The target is an IDEAL domain-containing protein from Paenibacillus: MNTSSDLTLWMTEFLRSTDQHKKLLIQEARSLADAVLLDSIRFHLALRDKLHLLQTSGNEPYSSIHNAQAS

The starting nanobody, numbered sequentially along its chain: DVQLVESGGGLVQAGGSLGLSCAASGTISDYNIMGWYRQAPGKQREMVATSKKGKTPIYADSAKGRFTISRDNAKNTVYLQMNSLKPEDTAVYYCNYLTARRGSSFRRYWGQGTQVTVSS

Computed backbone of the complex, before any changes:
């Protein structure tokens, strides 16, 4: 069983994606709650000065109301 | 291992609707995320919607308000209802199953994909 292969594939797709899609992939990774994946995400975003992508709603004033989807 | 069976793709006119279905079988854990990604010609595969038991679904901005993901946990099946379809929704839609295993590893499984084509 090669778990590093799955991580490598996930991170490759993540790093190629647009910043907007990265935000969705971060939400998926948080839902999965895999510590190794979350640590890898943080490390690579820090290297690229993109840690701000880890913020959820405070930086999207109008769209966070719409993105939260009133039930 | 996990096997995914997709259905529901096809050709539809703009403004129309399609429903996609994906059933998971095999070694199913209670701790999983199921959902849909899509890949249009010349583009990277992108998330459309994902669902985890007990959590609010995640939707891409392009899907919000038009697509609805739902889940039947007893059948390990995820559904995507797509309404108000546009030509830019044309893509291969892939079912996705993602689970974390104890010991800090995760596994991701993909379906074969189903073509959705929206004509004007």
């Amino acid at each position: 069983m090669n778990t590093s292969s799955d991580l490598t594939l996930w991170m490759t797709e993540f790093l190629r994606s647009t910043d907007q899609h990265k935000k969705l992939l971060i939400q998926e990774a948080r839902s999965l709650a895999d510590a190794v994946l979350l640590d890898s995400i943080r490390f690579h975003l820090a290297l690229r000065d993109k840690l701000h992508l880890l913020q959820t709603s405070g930086n999207e004033p109008y769209s966070s109301i719409h993105n939260a989807q009133a039930s | 291992d996990v096997q995914l069976v997709e259905s529901g793709g096809g050709l539809v006119q703009a403004g129309g609707s399609l429903g996609l279905s994906c059933a998971a079988s095999g070694t199913i854990s209670d701790y999983n995320i199921m959902g849909w990604y899509r890949q249009a010609p010349g583009k990277q595969r992108e998330m459309v919607a994902t669902s985890k038991k007990g959590k609010t679904p995640i939707y891409a901005d392009s899907a919000k308000g038009r697509f609805t993901i739902s889940r039947d946990n007893a059948k390990n099946t995820v559904y995507l209802q797509m309404n108000s379809l546009k030509p830019e929704d044309t893509a291969v839609y892939y079912c996705n199953y993602l689970t974390a295993r104890r010991g800090s590893s995760f596994r991701r499984y993909w379906g074969q994909g189903t073509q959705v084509t929206v004509s004007s």

Nothing here has been measured; every structure and outcome is a computed prediction.

Round 1 changes the binder's Ile33 to Val, Tyr59 to Ile and Arg107 to Phe. Ile33 rests against target Ser31 and Leu32, Tyr59 grazes target Leu24, and Arg107 forms a salt bridge with target Asp6. Together the substitutions hurt predicted binding badly. The model cannot place the binder reliably, perhaps because the salt bridge is gone, though no single change is isolated.

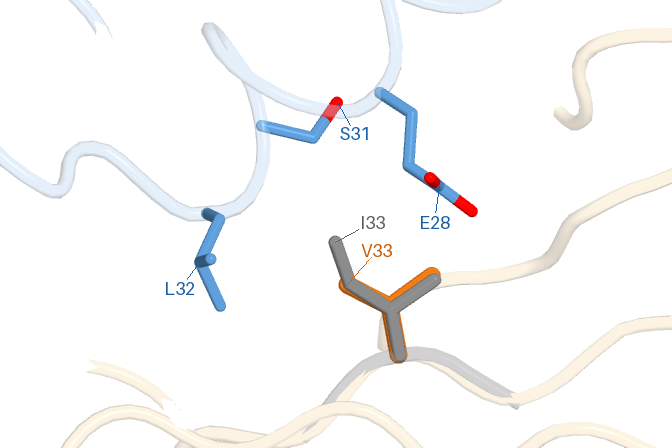
Ile33 to Val, overlaid on the earlier pose, with the old side chain gray, the new one orange, and target Glu28, Ser31 and Leu32 blue. The close-ups each come from a single predicted structure, whose polar contacts are dashed; only those that persist from model to model count as bonds in the text.

Round 2 returns to the starting design with Tyr31 to Pro, Arg101 to Gly and Arg107 to Pro. Tyr31, in CDR1, touches target Leu32 and hydrogen-bonds to its backbone, while Arg101 has no steady partner. The modelled interaction loses much of its strength, and no dependable pose emerges. The prolines may distort their loops as well as remove contacts.

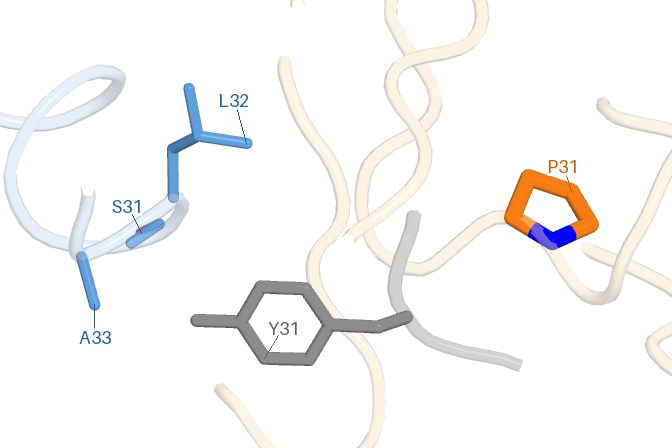
Tyr31 to Pro, overlaid on the earlier pose beside target Ser31, Leu32 and Ala33.

Round 3 changes Phe106 to Trp in CDR3, where the phenyl ring sits among target Asp6, Leu7, Trp10, Leu32 and Leu37. Carrying it, the binder is predicted to be far weaker. Its placement becomes uncertain, suggesting that the larger indole does not fit this mostly hydrophobic pocket.

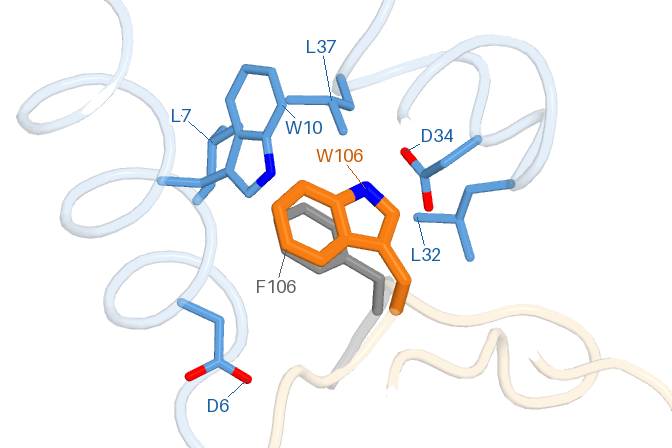
Phe106 to Trp, overlaid on the earlier pose among target Leu7, Trp10, Leu32 and Leu37.

Round 4 combines Tyr31 to Phe, Ile33 to Leu and Phe106 to Gln, all at positions touching target Leu32. The set is likely a large setback for computed binding. No convincing complex forms, plausibly because a polar amide is costly to bury at 106, although the CDR1 changes may contribute.

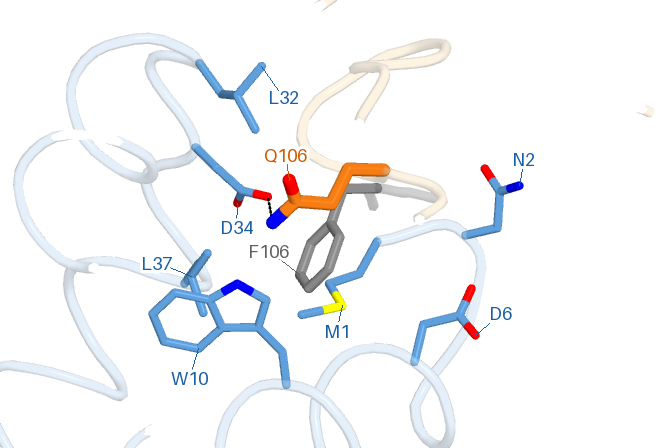
Phe106 to Gln, with target Asp6, Trp10, Leu32 and Leu37.

Round 5 changes Ala100 to Lys, replacing a CDR3 methyl group that lies against target Leu32. The prediction flags it as probably tighter, and it becomes the best design so far. Lys100 hydrogen-bonds to the backbone of target Ala33, so the gain may come from reaching that loop with a polar group.

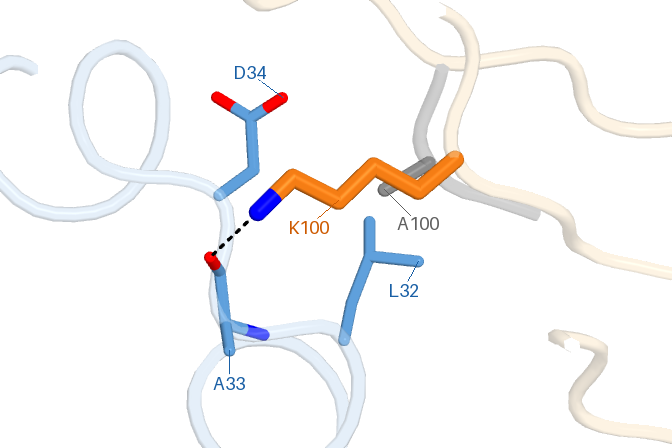
Ala100 to Lys, with target Leu32, Ala33 and Asp34.

Round 6 tries Ile58 to Leu, in CDR2 against target Gln27, and Arg107 to Lys, opposite target Asp6. The pair hurts predicted binding. Leu58 touches target Leu24 and Gln27, and Lys107 keeps the salt bridge, so the contacts do not explain the loss.

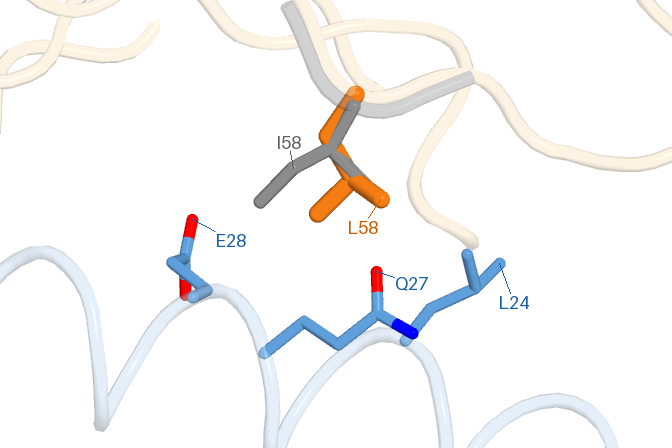
Ile58 to Leu, with target Leu24, Gln27 and Glu28.

Round 7 makes Ile58 to Ser, Asn96 to His and Ser104 to Tyr. The old residues respectively contact target Gln27, brush target Glu28 and lean on target Val36. The modelled interaction weakens greatly. The binder sits differently: Ser58 has no steady contact, His96 hydrogen-bonds to target Glu28, and Tyr104 meets target Thr3, Asp6, Leu7, Trp10, Asp34 and Leu37. The tyrosine may be competing for the pocket used by binder Phe106.

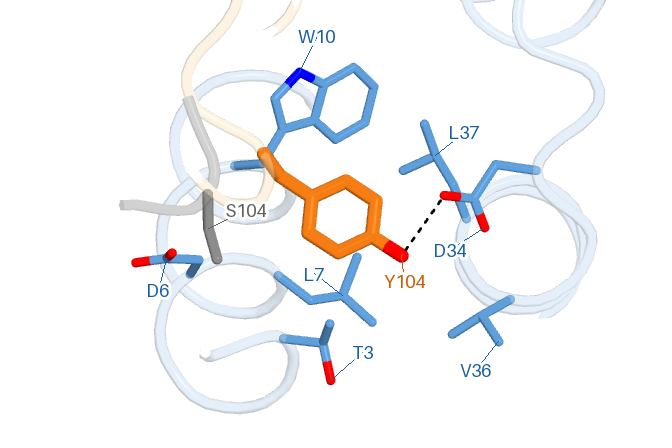
Ser104 to Tyr near target Leu7, Trp10, Asp34 and Leu37, with the old binder overlaid on the new pose.

Round 8 changes Tyr31 to Asp, removing the ring beside target Leu32. With it, the binder is predicted to be about as strong as the best design so far, and the change is not kept. Asp31 makes no lasting contact, which suggests that the tyrosine's contacts are dispensable.

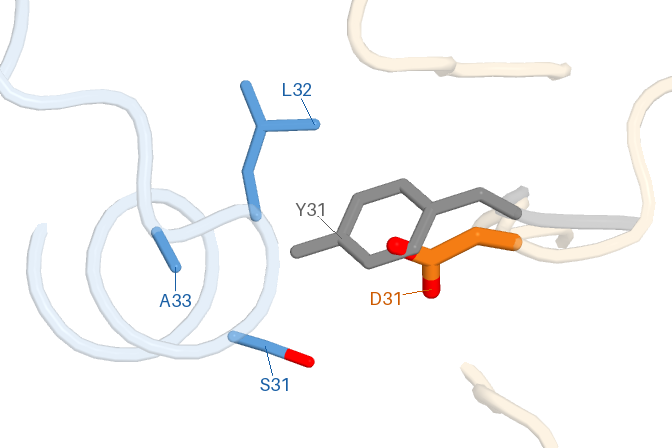
Tyr31 to Asp, with target Ser31, Leu32 and Ala33.

Round 9 brings Tyr31 to Glu, Ile33 to Val and Lys100 to Ser, all facing the target stretch from Ser31 to Ala33. This is likely an improvement in computed binding, and all three are carried forward. Glu31 only skims target Leu32, Val33 keeps the isoleucine's contacts, and Ser100 touches target Leu32 while hydrogen-bonding to target Asp34. Binder Arg107 loses its salt bridge, and binder Arg108 switches its own from target Glu28 to Glu13, settling against target Trp10. The new hydrogen bond and this rearrangement may both help.

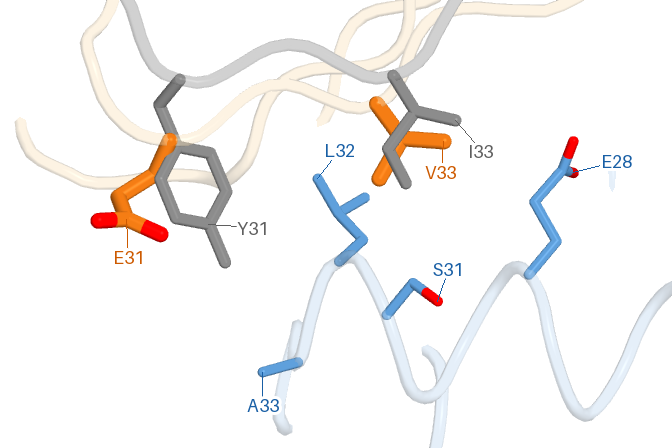
Ile33 to Val and Tyr31 to Glu, with target Glu28, Ser31, Leu32 and Ala33.

Round 10 tests Val33 to His, Lys52 to Tyr and Asn96 to His. Val33 touches target Ser31 and Leu32, Lys52 hydrogen-bonds to that serine's backbone, and Asn96 grazes target Glu28. The model flags the variant as probably looser. His33 gains a hydrogen bond to target Ser31, but Tyr52 hardly reaches it, so losing the lysine's bond may outweigh the gain.

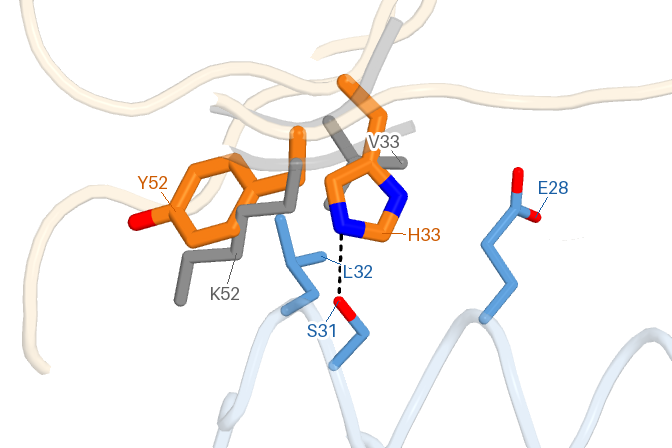
Val33 to His and Lys52 to Tyr, with target Glu28, Ser31 and Leu32.

Round 11 changes only Arg107 to Val, where the arginine now hydrogen-bonds to target Asn2. This hurts predicted binding severely and leaves no reliable pose. One hydrogen bond hardly explains so much; the arginine may also support the loop's shape or offset nearby negative charge.

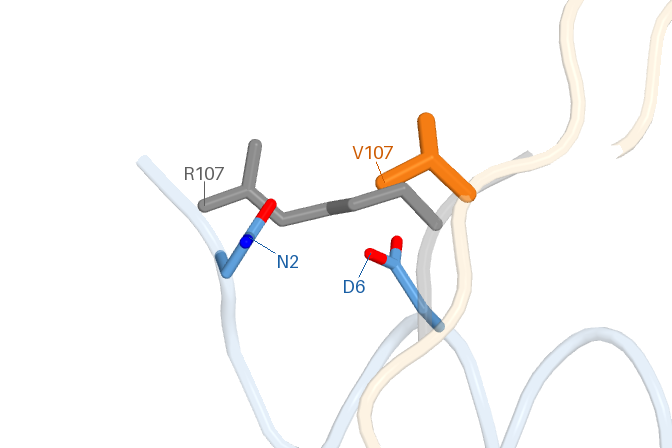
Arg107 to Val, with target Asn2 and Asp6.

Round 12 combines Val33 to Asn beside target Leu32, Arg101 to Asn at a position without steady contacts, and Phe106 to Trp in the pocket. The computed interaction loses a great deal of strength. The binder finds no settled position, and given round 3, the tryptophan could be sufficient cause.

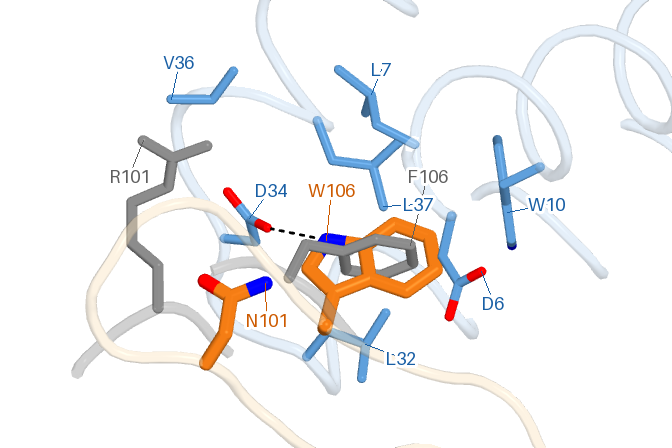
Phe106 to Trp and Arg101 to Asn, with target Leu7, Trp10, Leu32 and Leu37.

Round 13 pairs Lys55 to Asp, in CDR2 against target Tyr62, with Arg107 to His, beside target Asn2. Carrying both, the binder is expected to be much weaker. The old contacts disappear, with Asp55 only brushing target Ser31 and His107 skimming target Thr3 and Asp6. Losing positive charge may be costly against this acidic site.

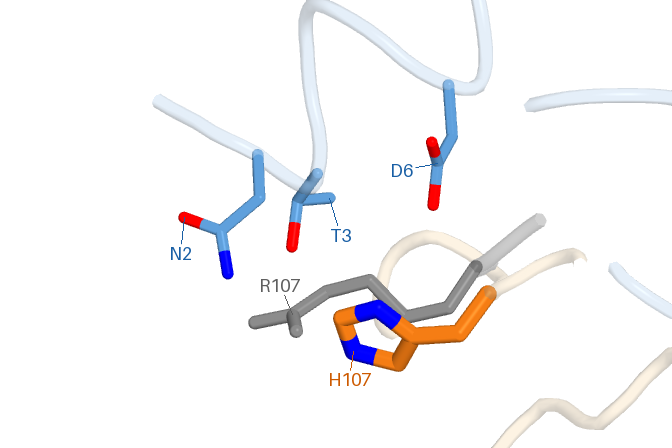
Arg107 to His, with target Asn2, Thr3 and Asp6.

Round 14 repeats Lys55 to Asp, this time with Phe106 to Leu in the pocket. The prediction is a large setback. Leu106 retains target Leu7, Trp10 and Leu37 but misses Asp6 and Leu32, and binder Arg108 leaves target Asp6 and Trp10. The pocket may be poorly filled, but Asp55 could account for both this loss and the previous one.

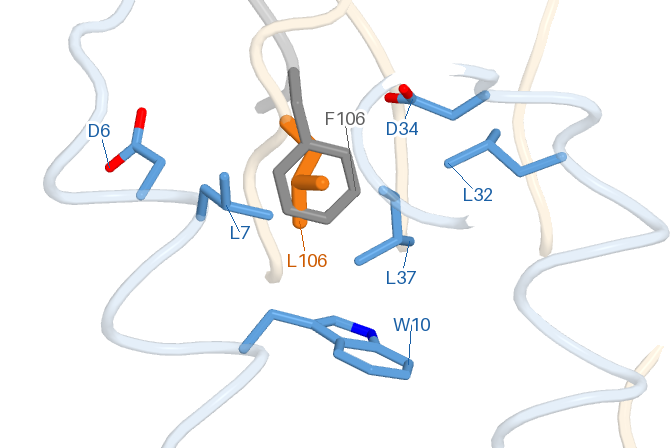
Phe106 to Leu, with target Leu7, Trp10, Leu32 and Leu37.

Round 15 makes Val33 to Thr, Arg101 to Gly and Arg108 to Ile. Arg108 is the most engaged, pairing with target Glu13, lying on target Trp10 and bonding through its backbone to target Asp6. The variant is flagged as probably far looser in the model, with no trustworthy pose. Isoleucine cannot replace the salt bridge, a plausible cause that is not tested alone.

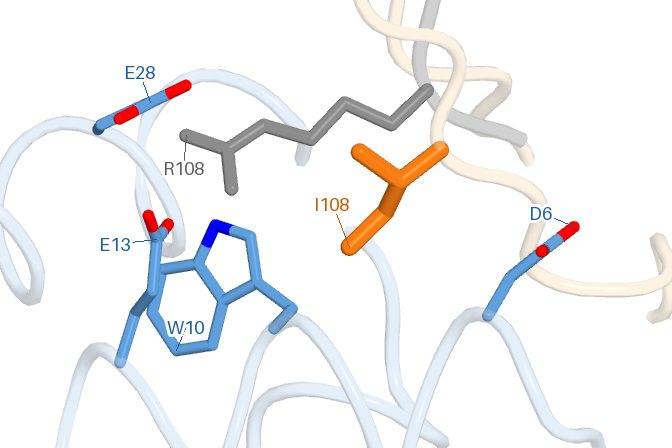
Arg108 to Ile, with target Asp6, Trp10, Glu13 and Glu28.

Round 16 changes Tyr59 to Phe at a glancing contact with target Leu24. It neither helps nor hurts predicted binding appreciably, and is not kept. Phe59 makes the same faint contact, so the hydroxyl appears unimportant.

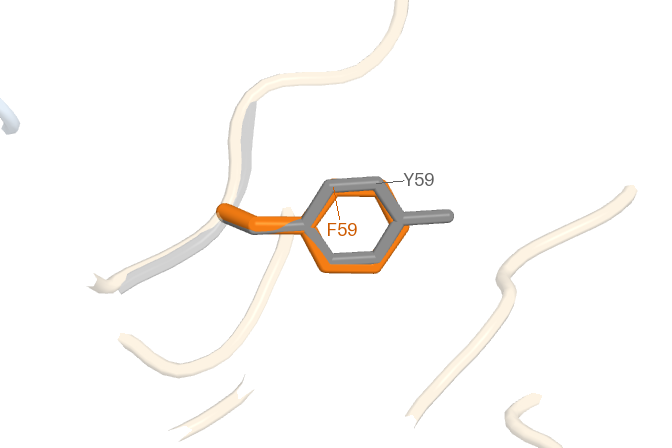
Tyr59 to Phe, with no target residue close enough to draw.

Round 17 pairs Thr99 to Ala, at the edge of target Leu32, with Phe106 to Ile in the pocket. The modelled interaction gains strength, making this the best design so far. Ala99 remains peripheral, while Ile106 keeps all the ring's partners and adds target Asp34. The backbones of binder Ser104 and Ser105 now hydrogen-bond to target Asp34, and that of Gly103 to the backbone of target Ala35. The smaller side chains may let CDR3 settle closer, though neither can be credited separately.

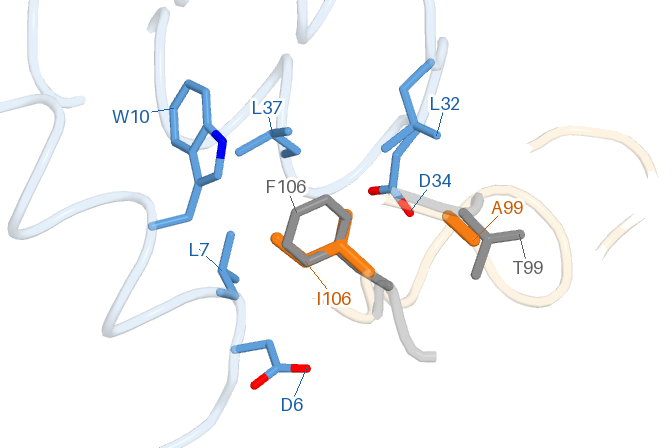
Phe106 to Ile and Thr99 to Ala, with target Trp10, Leu32, Asp34 and Leu37.

Round 18 tries Ile58 to Lys, Ser100 to Asn and Arg107 to Leu. Ile58 lies across target Gln27 and Glu28, Ser100 bonds to target Asp34, and Arg107 now only grazes target Asp6. With these, the binder is predicted to be far weaker and cannot be placed with confidence. Any of the three may contribute, although round 11 casts suspicion on losing the arginine.

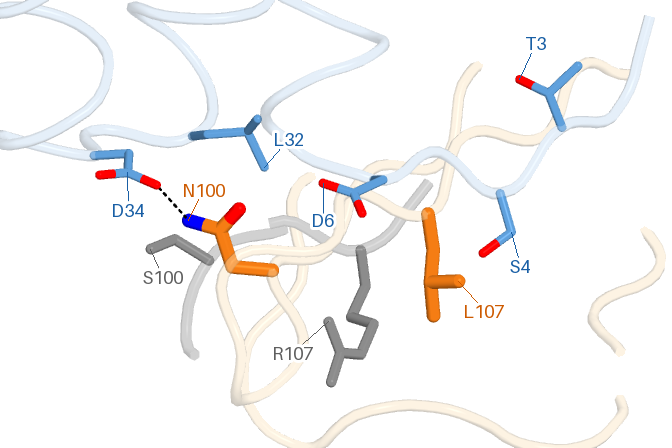
Ser100 to Asn and Arg107 to Leu, with target Thr3, Asp6, Leu32 and Asp34.

Round 19 changes Ser100 to Phe, against target Leu32 and Asp34. This is likely a major setback for computed binding. No clear pose remains, probably because the ring crowds the target loop and cannot supply the serine's hydrogen bond.

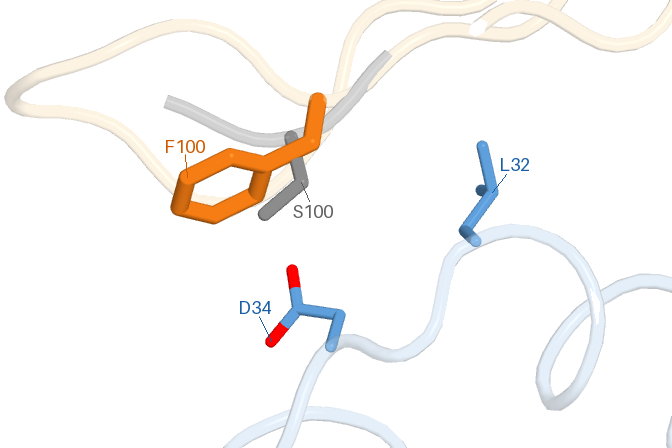
Ser100 to Phe, with target Leu32 and Asp34.

The best design overall comes from round 17 and is predicted to bind far better than the start, with a confidently modelled interface. It carries Tyr31 to Glu, Ile33 to Val, Thr99 to Ala, Ala100 to Ser and Phe106 to Ile: DVQLVESGGGLVQAGGSLGLSCAASGTISDENVMGWYRQAPGKQREMVATSKKGKTPIYADSAKGRFTISRDNAKNTVYLQMNSLKPEDTAVYYCNYLASRRGSSIRRYWGQGTQVTVSS

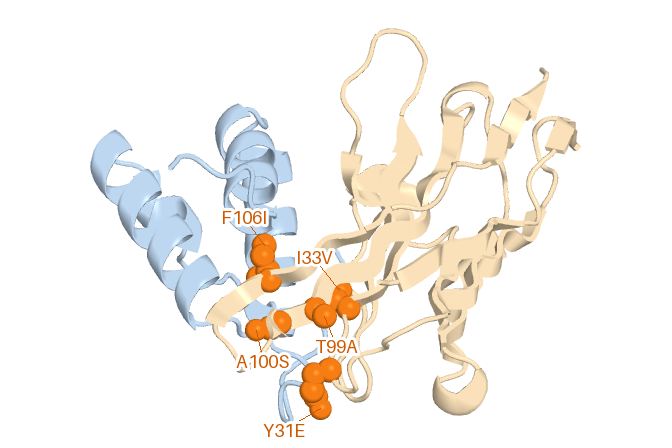
The final complex, with the target pale blue, the binder pale orange and the side chains that differ from the start as orange spheres.

The predictions favor a binder whose CDR3 fills the pocket lined by target Leu7, Trp10, Leu32 and Leu37 while hydrogen-bonding to target Asp34 and Ala35. Binder position 106 suits a moderately sized hydrophobic residue, best seen as isoleucine alongside Ala99. Tryptophan is disfavored there, while glutamine and leucine fare poorly in combinations. Position 100 suits a hydrogen-bond donor such as serine or lysine rather than phenylalanine, with asparagine unresolved. The predictions also favor keeping binder Arg108 against target Trp10 and Glu13, and Arg107 despite its sparse contacts.

Along the target helix from Gln20 to Leu32, binder framework residues Tyr37, Glu46, Met47 and Asp61, together with Leu98, hold their contacts in both the starting and final designs but remain untested. The favored designs keep valine or isoleucine at binder position 33 and retain Lys52, Lys55 and Ile58, although that evidence comes from combined substitutions. Binder positions 31 and 59 look more forgiving, accepting an acidic residue and phenylalanine respectively. Added aromatic bulk in CDR3 and the loss of Arg107 are the changes the predictions most consistently penalize.